# A helical minibinder against a Bacteroidota phosphoribosyltransferase domain protein

The surface covered by the binder was a largely nonpolar patch formed by target helices and the C-terminal loop, with polar and charged residues around its rim. It belongs to a phosphoribosyltransferase domain-containing protein from Bacteroidota, and the 67-residue binder laid two helices across it.

Target sequence: MSNNKSFAKVLERFRDIAFHEKFDMIVAIANGGIIPAAILNQRLNVNIHLLKINLRDAYQKPKYESPQLIAPIDFDFKGKSILLVEDRVKTGASLALACKLLEGAKLVKTFAVNGKADYALYDEDCFKFPWLL

Starting binder: NDPNVDSGRLRARTRKVQSDFEELVGEAEAAGDTEEAERLASLMRRTVRQLRKIADKKQAEEDAAAQ

Backbone model:
Amino acid sequence: MSNNKSFAKVLERFRDIAFHEKFDMIVAIANGGIIPAAILNQRLNVNIHLLKINLRDAYQKPKYESPQLIAPIDFDFKGKSILLVEDRVKTGASLALACKLLEGAKLVKTFAVNGKADYALYDEDCFKFPWLL
Amino acid sequence: NDPNVDSGRLRARTRKVQSDFEELVGEAEAAGDTEEAERLASLMRRTVRQLRKIADKKQAEEDAAAQ
Repeated sequence: MSNNKSFAKVLERFRDIAFHEKFDMIVAIANGGIIPAAILNQRLNVNIHLLKINLRDAYQKPKYESPQLIAPIDFDFKGKSILLVEDRVKTGASLALACKLLEGAKLVKTFAVNGKADYALYDEDCFKFPWLL
Repeated sequence: NDPNVDSGRLRARTRKVQSDFEELVGEAEAAGDTEEAERLASLMRRTVRQLRKIADKKQAEEDAAAQ
């Protein structure tokens, strides 16, 4: 049995992380970013918007396939300060695409539960999220 | 990463989050830490409410697409 992070420990990390900016909105990279965004918003108290990006997988497609926007952006981000939230960052390709799509925002800072971002709770090889079934 | 998670999957994950919170609330109550129990319960209610709101919107989009 692998040693998974308990929900209690993950919540402590969400509580303890220090943001140095004020944000106008949270943008969650759907769908993995939705639960982390909701937890973060208990501190930030701003609207959560979804950015609908997926890494297309027509059955075990290589990880080299680029992520794509799969539905139009339905929120006004121009001139806004944004916390961009994802659960897991491996290559950073989804974050890079998201930042490019959000050109025109005043500020975009990235958050990952696990992986490299401007703000991250963990950066570990074998991380299982407590909310996965 | 699951790019095609529907509203049902999000609701199931929301129930898992709620259950995890309830376990922590119960542990705080058993330890006599009523302030911590109330803090966790409040955090749970707000988090779950937001997740349900998102799931409801996704379901409405799914329903519209099916028509």

All structures and outcomes here were computed, so they are plausible predictions that no measurement has checked. Each mutant was made from, and compared with, the best design so far, called the template.

## 1. p.Arg13Trp

The swap p.Arg13Trp ranked worse than the starting design. In helix 1, tryptophan kept arginine's packing against target Ile35 and reached Leu132, but binder Lys16 lost its hydrogen bond to the backbone of target Pro130. The bulky ring may have disturbed the fit along this loop.

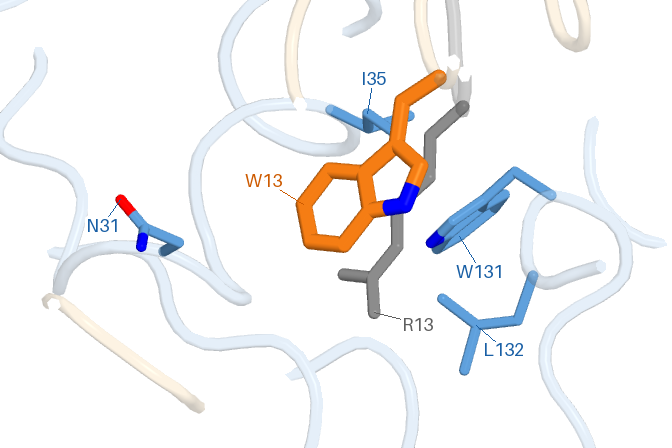
The p.Arg13Trp site, with the old side chain gray, the new one orange, and target Asn31, Ile35, Trp131 and Leu132 blue. Here and below, any dashes link polar atoms that lie close in one sampled model; the text follows the consensus of the predictions, so the two can differ.

## 2. p.Pro3Ala/p.Lys16Arg

Predicted binding was essentially unchanged by p.Pro3Ala/p.Lys16Arg, and the template stayed. Alanine still touched target Asn54, while arginine, like lysine, lay against target Trp131 and Leu133. The Pro130 hydrogen bond disappeared again, so its loss alone probably did not explain the previous mutant.

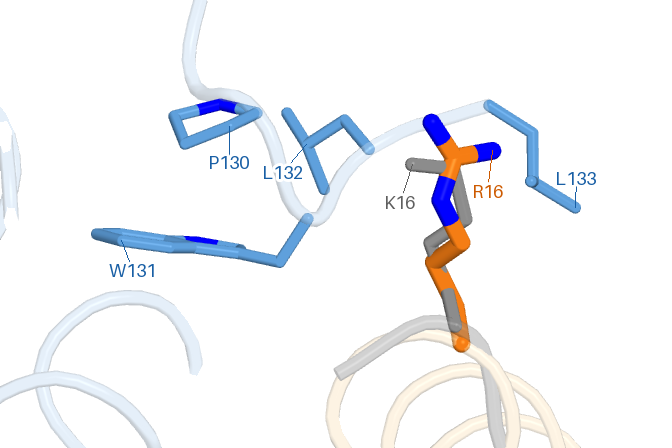
The p.Lys16Arg swap beside target Pro130 through Leu133.

## 3. p.Arg13Val/p.Leu51Lys

With p.Arg13Val/p.Leu51Lys, predicted affinity decreased sharply, and the binder could not be placed reliably. Arg13 had covered target Ile35, and Leu51 in helix 2 had nestled among target Ile34, Ile35 and Ala38. Burying a charge there was probably costly, though either swap could have contributed.

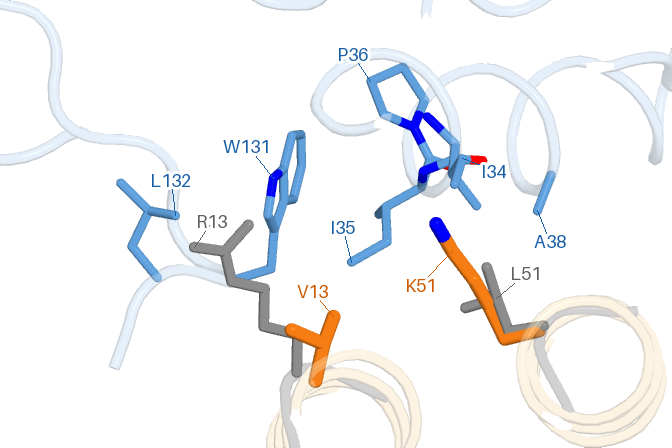
The p.Arg13Val/p.Leu51Lys mutant laid onto the template's pose, near target Ile34, Ile35, Ala38 and Trp131.

## 4. p.Ala12Trp/p.Leu24Trp

The pair p.Ala12Trp/p.Leu24Trp ranked far worse and gave no trustworthy binding arrangement. In helix 1, Ala12 had only grazed target Leu133, whereas Leu24 had rested on target Phe7 and Ala8. One or both tryptophans may have been too large for the space.

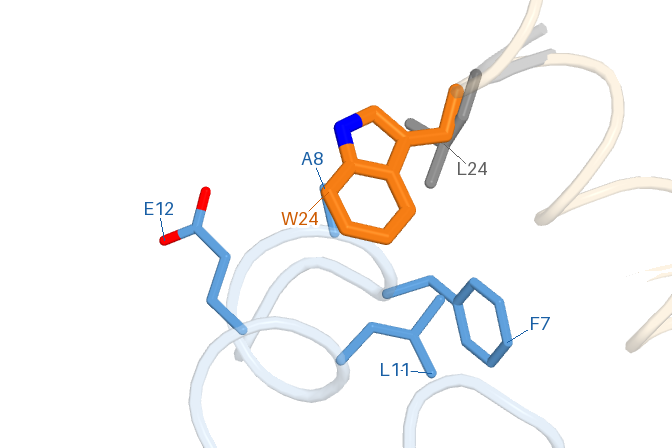
The p.Leu24Trp swap with target Phe7, Ala8, Leu11 and Glu12.

## 5. p.Val5Ser/p.Leu51Tyr

The predicted effect of p.Val5Ser/p.Leu51Tyr was strongly negative, leaving the binder's position uncertain. Val5 had packed against target Asn31 and hydrogen-bonded to it through the backbone. Serine offers less packing surface, and tyrosine may have crowded leucine's site at target Ile34 and Ile35, but the effects were not separated.

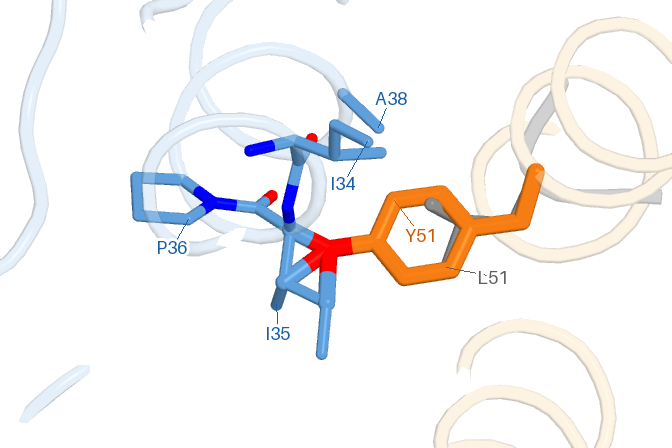
The p.Leu51Tyr swap among target Ile34, Ile35, Pro36 and Ala38.

## 6. p.Pro3Tyr

Predicted binding was greatly improved by p.Pro3Tyr, and this mutant became the template. Proline, at the start of helix 1, had touched target Asn54, yet tyrosine found no stable partner. Binder Val5 let go of target Asn31, while binder Gln50 gained a hydrogen bond to target Asn41 and packing against Ile48. The binder may have settled differently, but these contacts do not readily explain so large a gain.

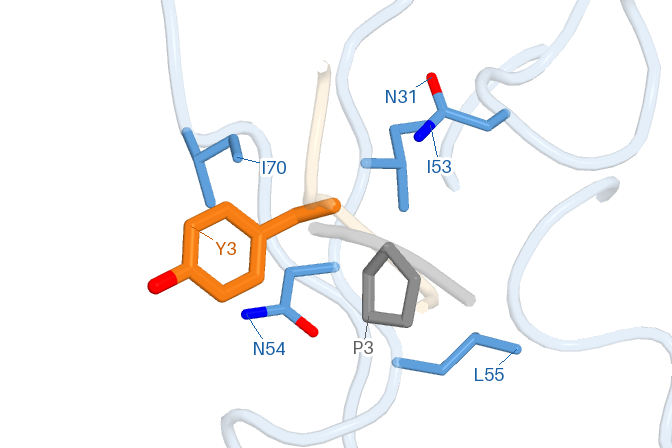
The p.Pro3Tyr swap with target Asn31, Ile53, Asn54, Leu55 and Ile70.

## 7. p.Asp20Leu/p.Arg46Asn

Predicted affinity increased with p.Asp20Leu/p.Arg46Asn, and both swaps were carried forward. In helix 1, aspartate had met only target Phe7; leucine also reached Pro130 and Trp131, nonpolar neighbors that should suit it better than a carboxylate. In helix 2, Asn46 hydrogen-bonded to target Asn41 and leaned on Gln42, arginine's former hydrogen-bond partner.

Binder Glu36 also gained a salt bridge to target Arg15, binder Arg39 packed against that arginine, and binder Ser42 gained a backbone hydrogen bond with target Gln42. Neither swap can take the credit alone.

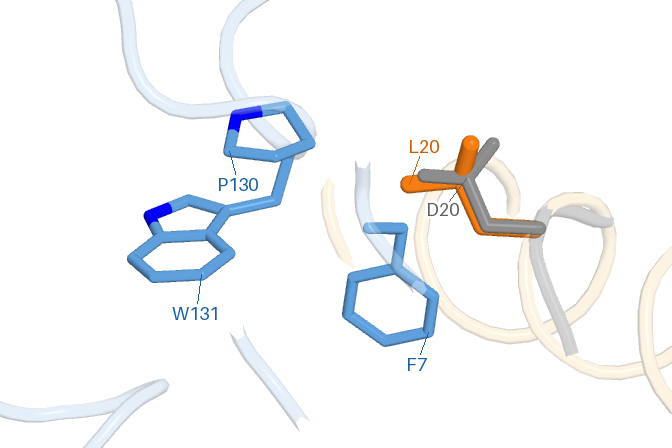
The p.Asp20Leu swap beside target Phe7, Pro130 and Trp131.

## 8. p.Asp6Glu/p.Asn46Arg

The mutant p.Asp6Glu/p.Asn46Arg ranked worse than the new template. Glu6 hydrogen-bonded to target Asn31, where aspartate had made no lasting contact. Arg46 switched from target Asn41 back to Gln42, and the newly gained contacts of binder Glu36, Arg39 and Ser42 vanished. This suggested that the shorter asparagine let helix 2 sit better, although Glu6 may have mattered too.

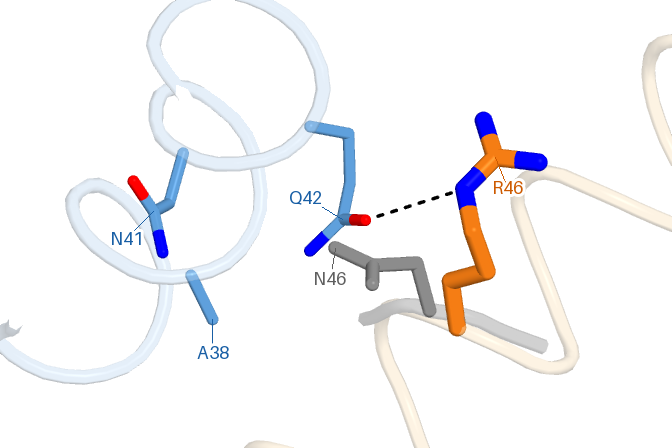
The p.Asn46Arg swap with target Ala38, Asn41 and Gln42.

## 9. p.Ser42Thr

The swap p.Ser42Thr was expected to reduce affinity. Serine had hydrogen-bonded with target Gln42, which threonine hardly reached. The salt bridge and packing at target Arg15 went too, as did binder Asn46's bond to target Asn41. The extra methyl group perhaps prevented a close approach.

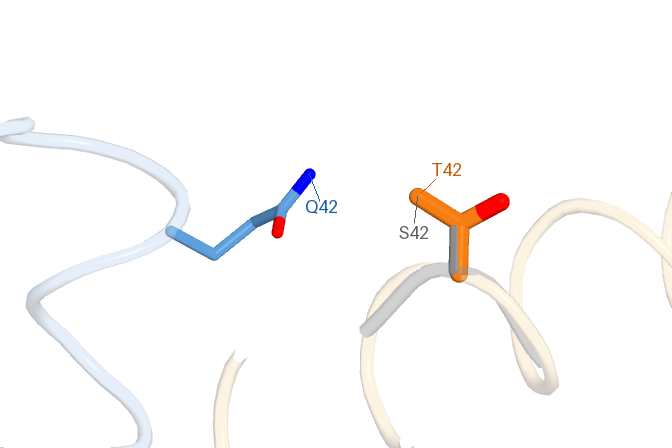
The p.Ser42Thr swap opposite target Gln42.

## 10. p.Glu61Gln

The predicted effect of p.Glu61Gln was neutral, and it was not kept. Near the end of helix 2, glutamate had paired with target Lys52 while lying close to the like-charged target Asp74. Glutamine merely brushed both, so lost attraction and relieved repulsion may have cancelled.

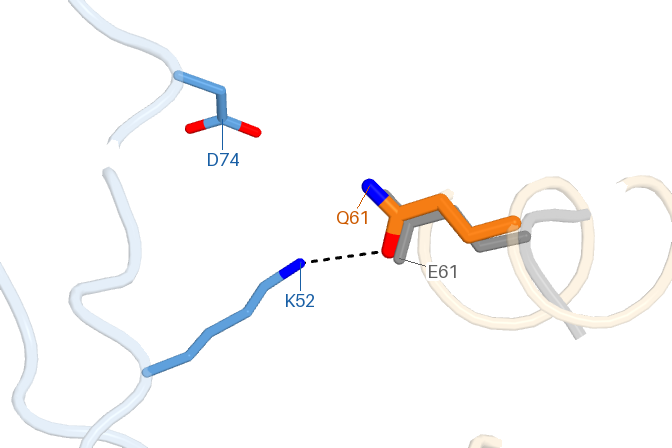
The p.Glu61Gln swap with target Lys52 and Asp74.

## 11. p.Lys57Arg

With p.Lys57Arg, the design ranked about level with the template, which was retained. Lysine in helix 2 had formed a salt bridge to target Asp74, whereas arginine held no consistent contact. That bridge apparently contributed little, as is common for ion pairs near water.

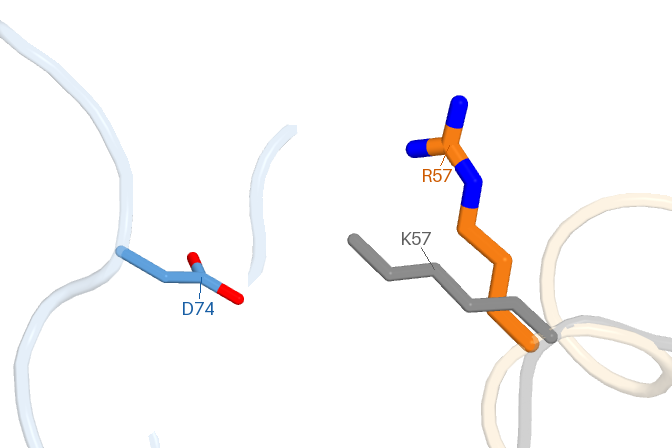
The p.Lys57Arg swap near target Asp74.

## 12. p.Ile54Trp/p.Glu61Tyr

Predicted binding was reduced by p.Ile54Trp/p.Glu61Tyr. Ile54 in helix 2 had spanned target Ile34 and Ile48; tryptophan left Ile34 and lay along Ile48, His49 and Leu50. Tyr61 had no steady partner, and the bridges to target Lys52 and Asp74 were lost. Each had been dispensable separately, making the departure from Ile34 a plausible but unproven cause.

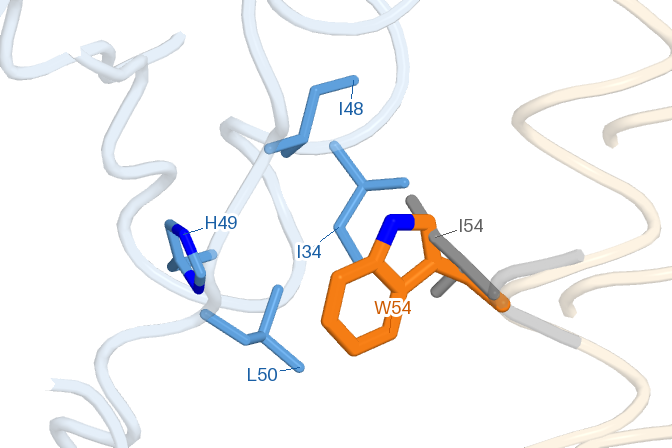
The p.Ile54Trp swap with target Ile34, Ile48, His49 and Leu50.

## 13. p.Phe21Ile

Predicted affinity decreased with p.Phe21Ile. Phenylalanine in helix 1 had covered target Phe7 and Leu11, but isoleucine reached only Phe7. Binder Leu43 picked up Leu11, while helix 2 lost contacts at target Arg15. The aromatic ring probably filled this space better than a shorter, branched chain.

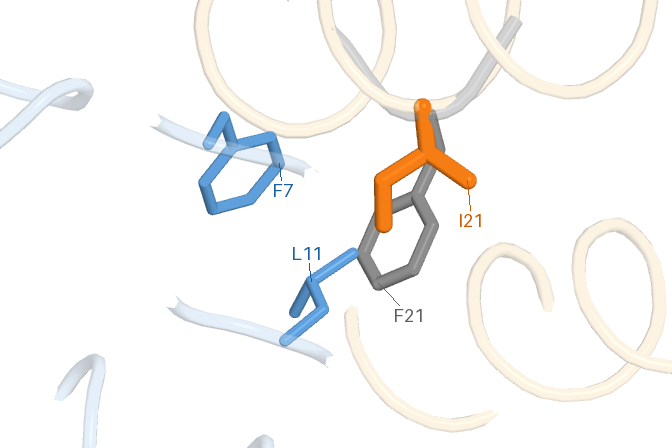
The p.Phe21Ile swap beside target Phe7 and Leu11.

## 14. p.Val17Ala/p.Phe21Asp

The combination p.Val17Ala/p.Phe21Asp ranked far worse. Alanine gave up valine's packing against target Ile35, and aspartate only skimmed Phe7 and Leu11. New contacts with target Leu132 and Leu133 did not compensate. Removing nonpolar bulk while adding a charge likely undermined the center of the interface.

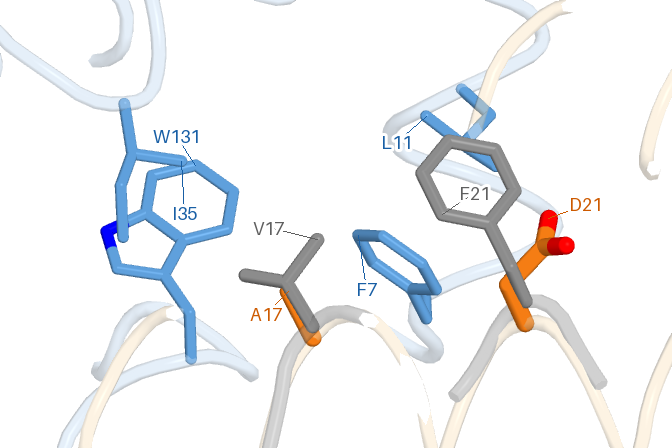
The p.Val17Ala/p.Phe21Asp swaps with target Phe7, Leu11, Ile35 and Trp131.

## 15. p.Leu51Phe

The swap p.Leu51Phe was expected to reduce affinity greatly. Phenylalanine still met target Ile34 and Ile35 but lost leucine's contact with Ala38. Since even a nonpolar replacement fared badly, the site appeared to select for shape, consistent with the earlier lysine and tyrosine mutants.

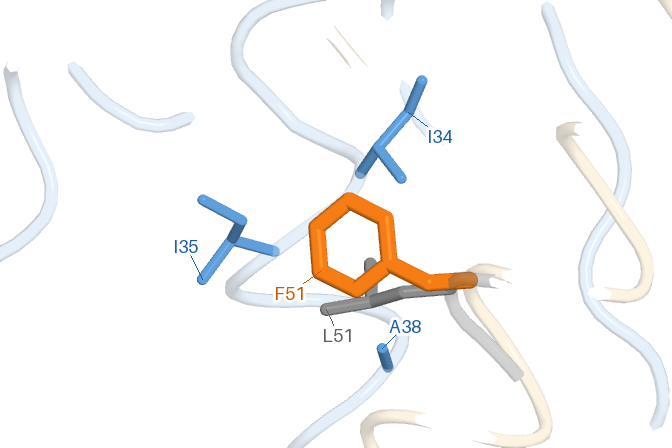
The p.Leu51Phe swap among target Ile34, Ile35 and Ala38.

## 16. p.Ser42Tyr/p.Thr47Trp

For p.Ser42Tyr/p.Thr47Trp, the predicted effect was strongly negative, and no dependable complex emerged. Ser42 had bonded to target Gln42, and Thr47 had fitted against target Ala38 and Ile39. Large rings probably could not be accommodated where these helices met, though their separate costs are unknown.

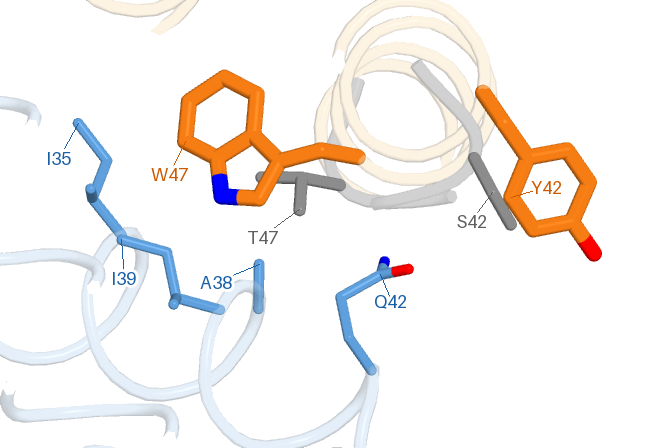
The p.Ser42Tyr/p.Thr47Trp swaps with target Ile35, Ala38, Ile39 and Gln42.

## 17. p.Leu20Pro/p.Phe21Ile

The mutant p.Leu20Pro/p.Phe21Ile ranked worse. Proline kept target Phe7 but lost Pro130 and Trp131, and binder Arg13 and Lys16 also lost packing. Ile21 this time reached both target Phe7 and Leu11. Proline can distort a helix, but p.Phe21Ile had already ranked worse alone, so proline's share was unclear.

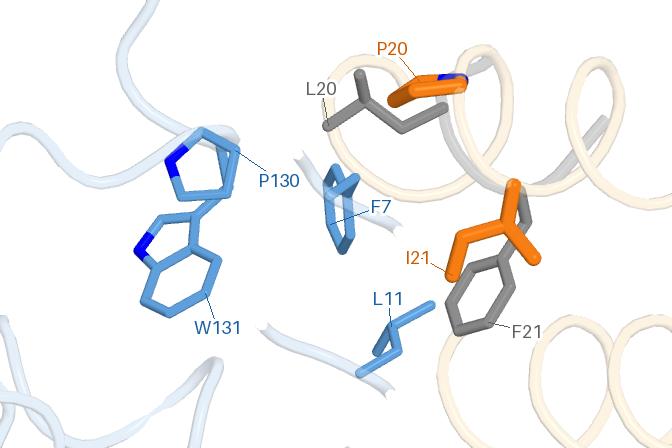
The p.Leu20Pro/p.Phe21Ile swaps with target Phe7, Leu11, Pro130 and Trp131.

## 18. p.Glu36Lys

Predicted binding was about the same with p.Glu36Lys, and the template stood. Lysine lost glutamate's salt bridge to target Arg15 and found no other lasting partner. The loss of that bridge in earlier mutants was therefore probably a symptom of altered seating, with little cost of its own.

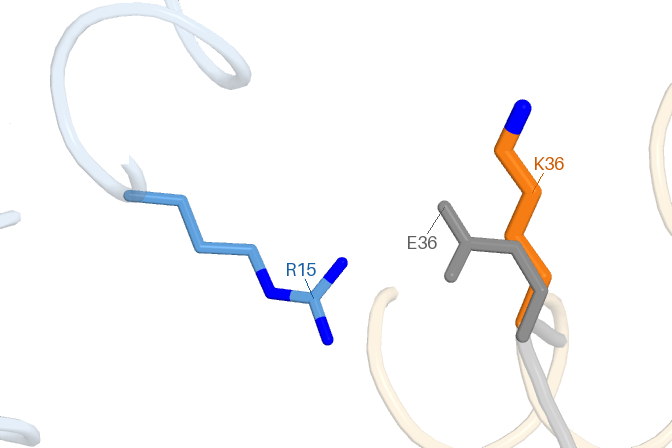
The p.Glu36Lys swap near target Arg15.

## What the target wants from a binder

The best design was mutant 7, which carried p.Pro3Tyr/p.Asp20Leu/p.Arg46Asn and ranked far better than the start, with a confidently predicted interface.

Final binder: NDYNVDSGRLRARTRKVQSLFEELVGEAEAAGDTEEAERLASLMRNTVRQLRKIADKKQAEEDAAAQ

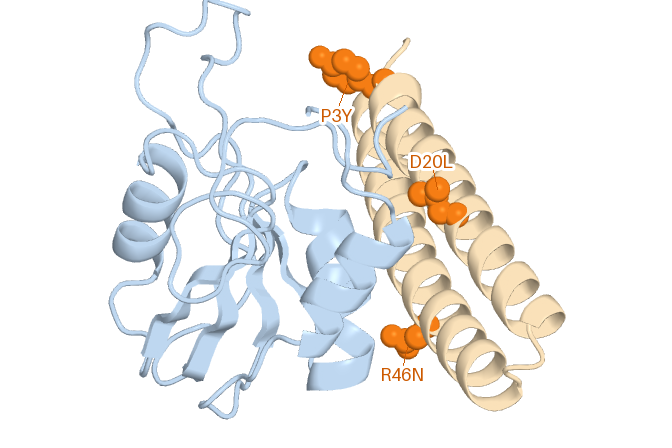
The whole final complex, with the target pale blue, the binder pale orange, and side chains that differ from the start as orange spheres.

The predictions favor a closely fitted nonpolar core. On binder helix 1, that means Val17 against target Ile35, and Leu20, an aromatic Phe21 and Leu24 around target Phe7. On helix 2, it means Thr47, Leu51 and Ile54 along the target helix bearing Ile34 and Ala38. Single swaps support Leu51 and Phe21 most directly.

Beside that core, the predictions favor small polar side chains, Ser42 and probably Asn46, facing target Asn41 and Gln42. They also favor tyrosine at binder position 3, for unclear reasons, while individual salt bridges at the rim appear to matter little. The changes to avoid are placing charge in the core, shrinking its side chains, and putting large rings where leucine or smaller residues already fit.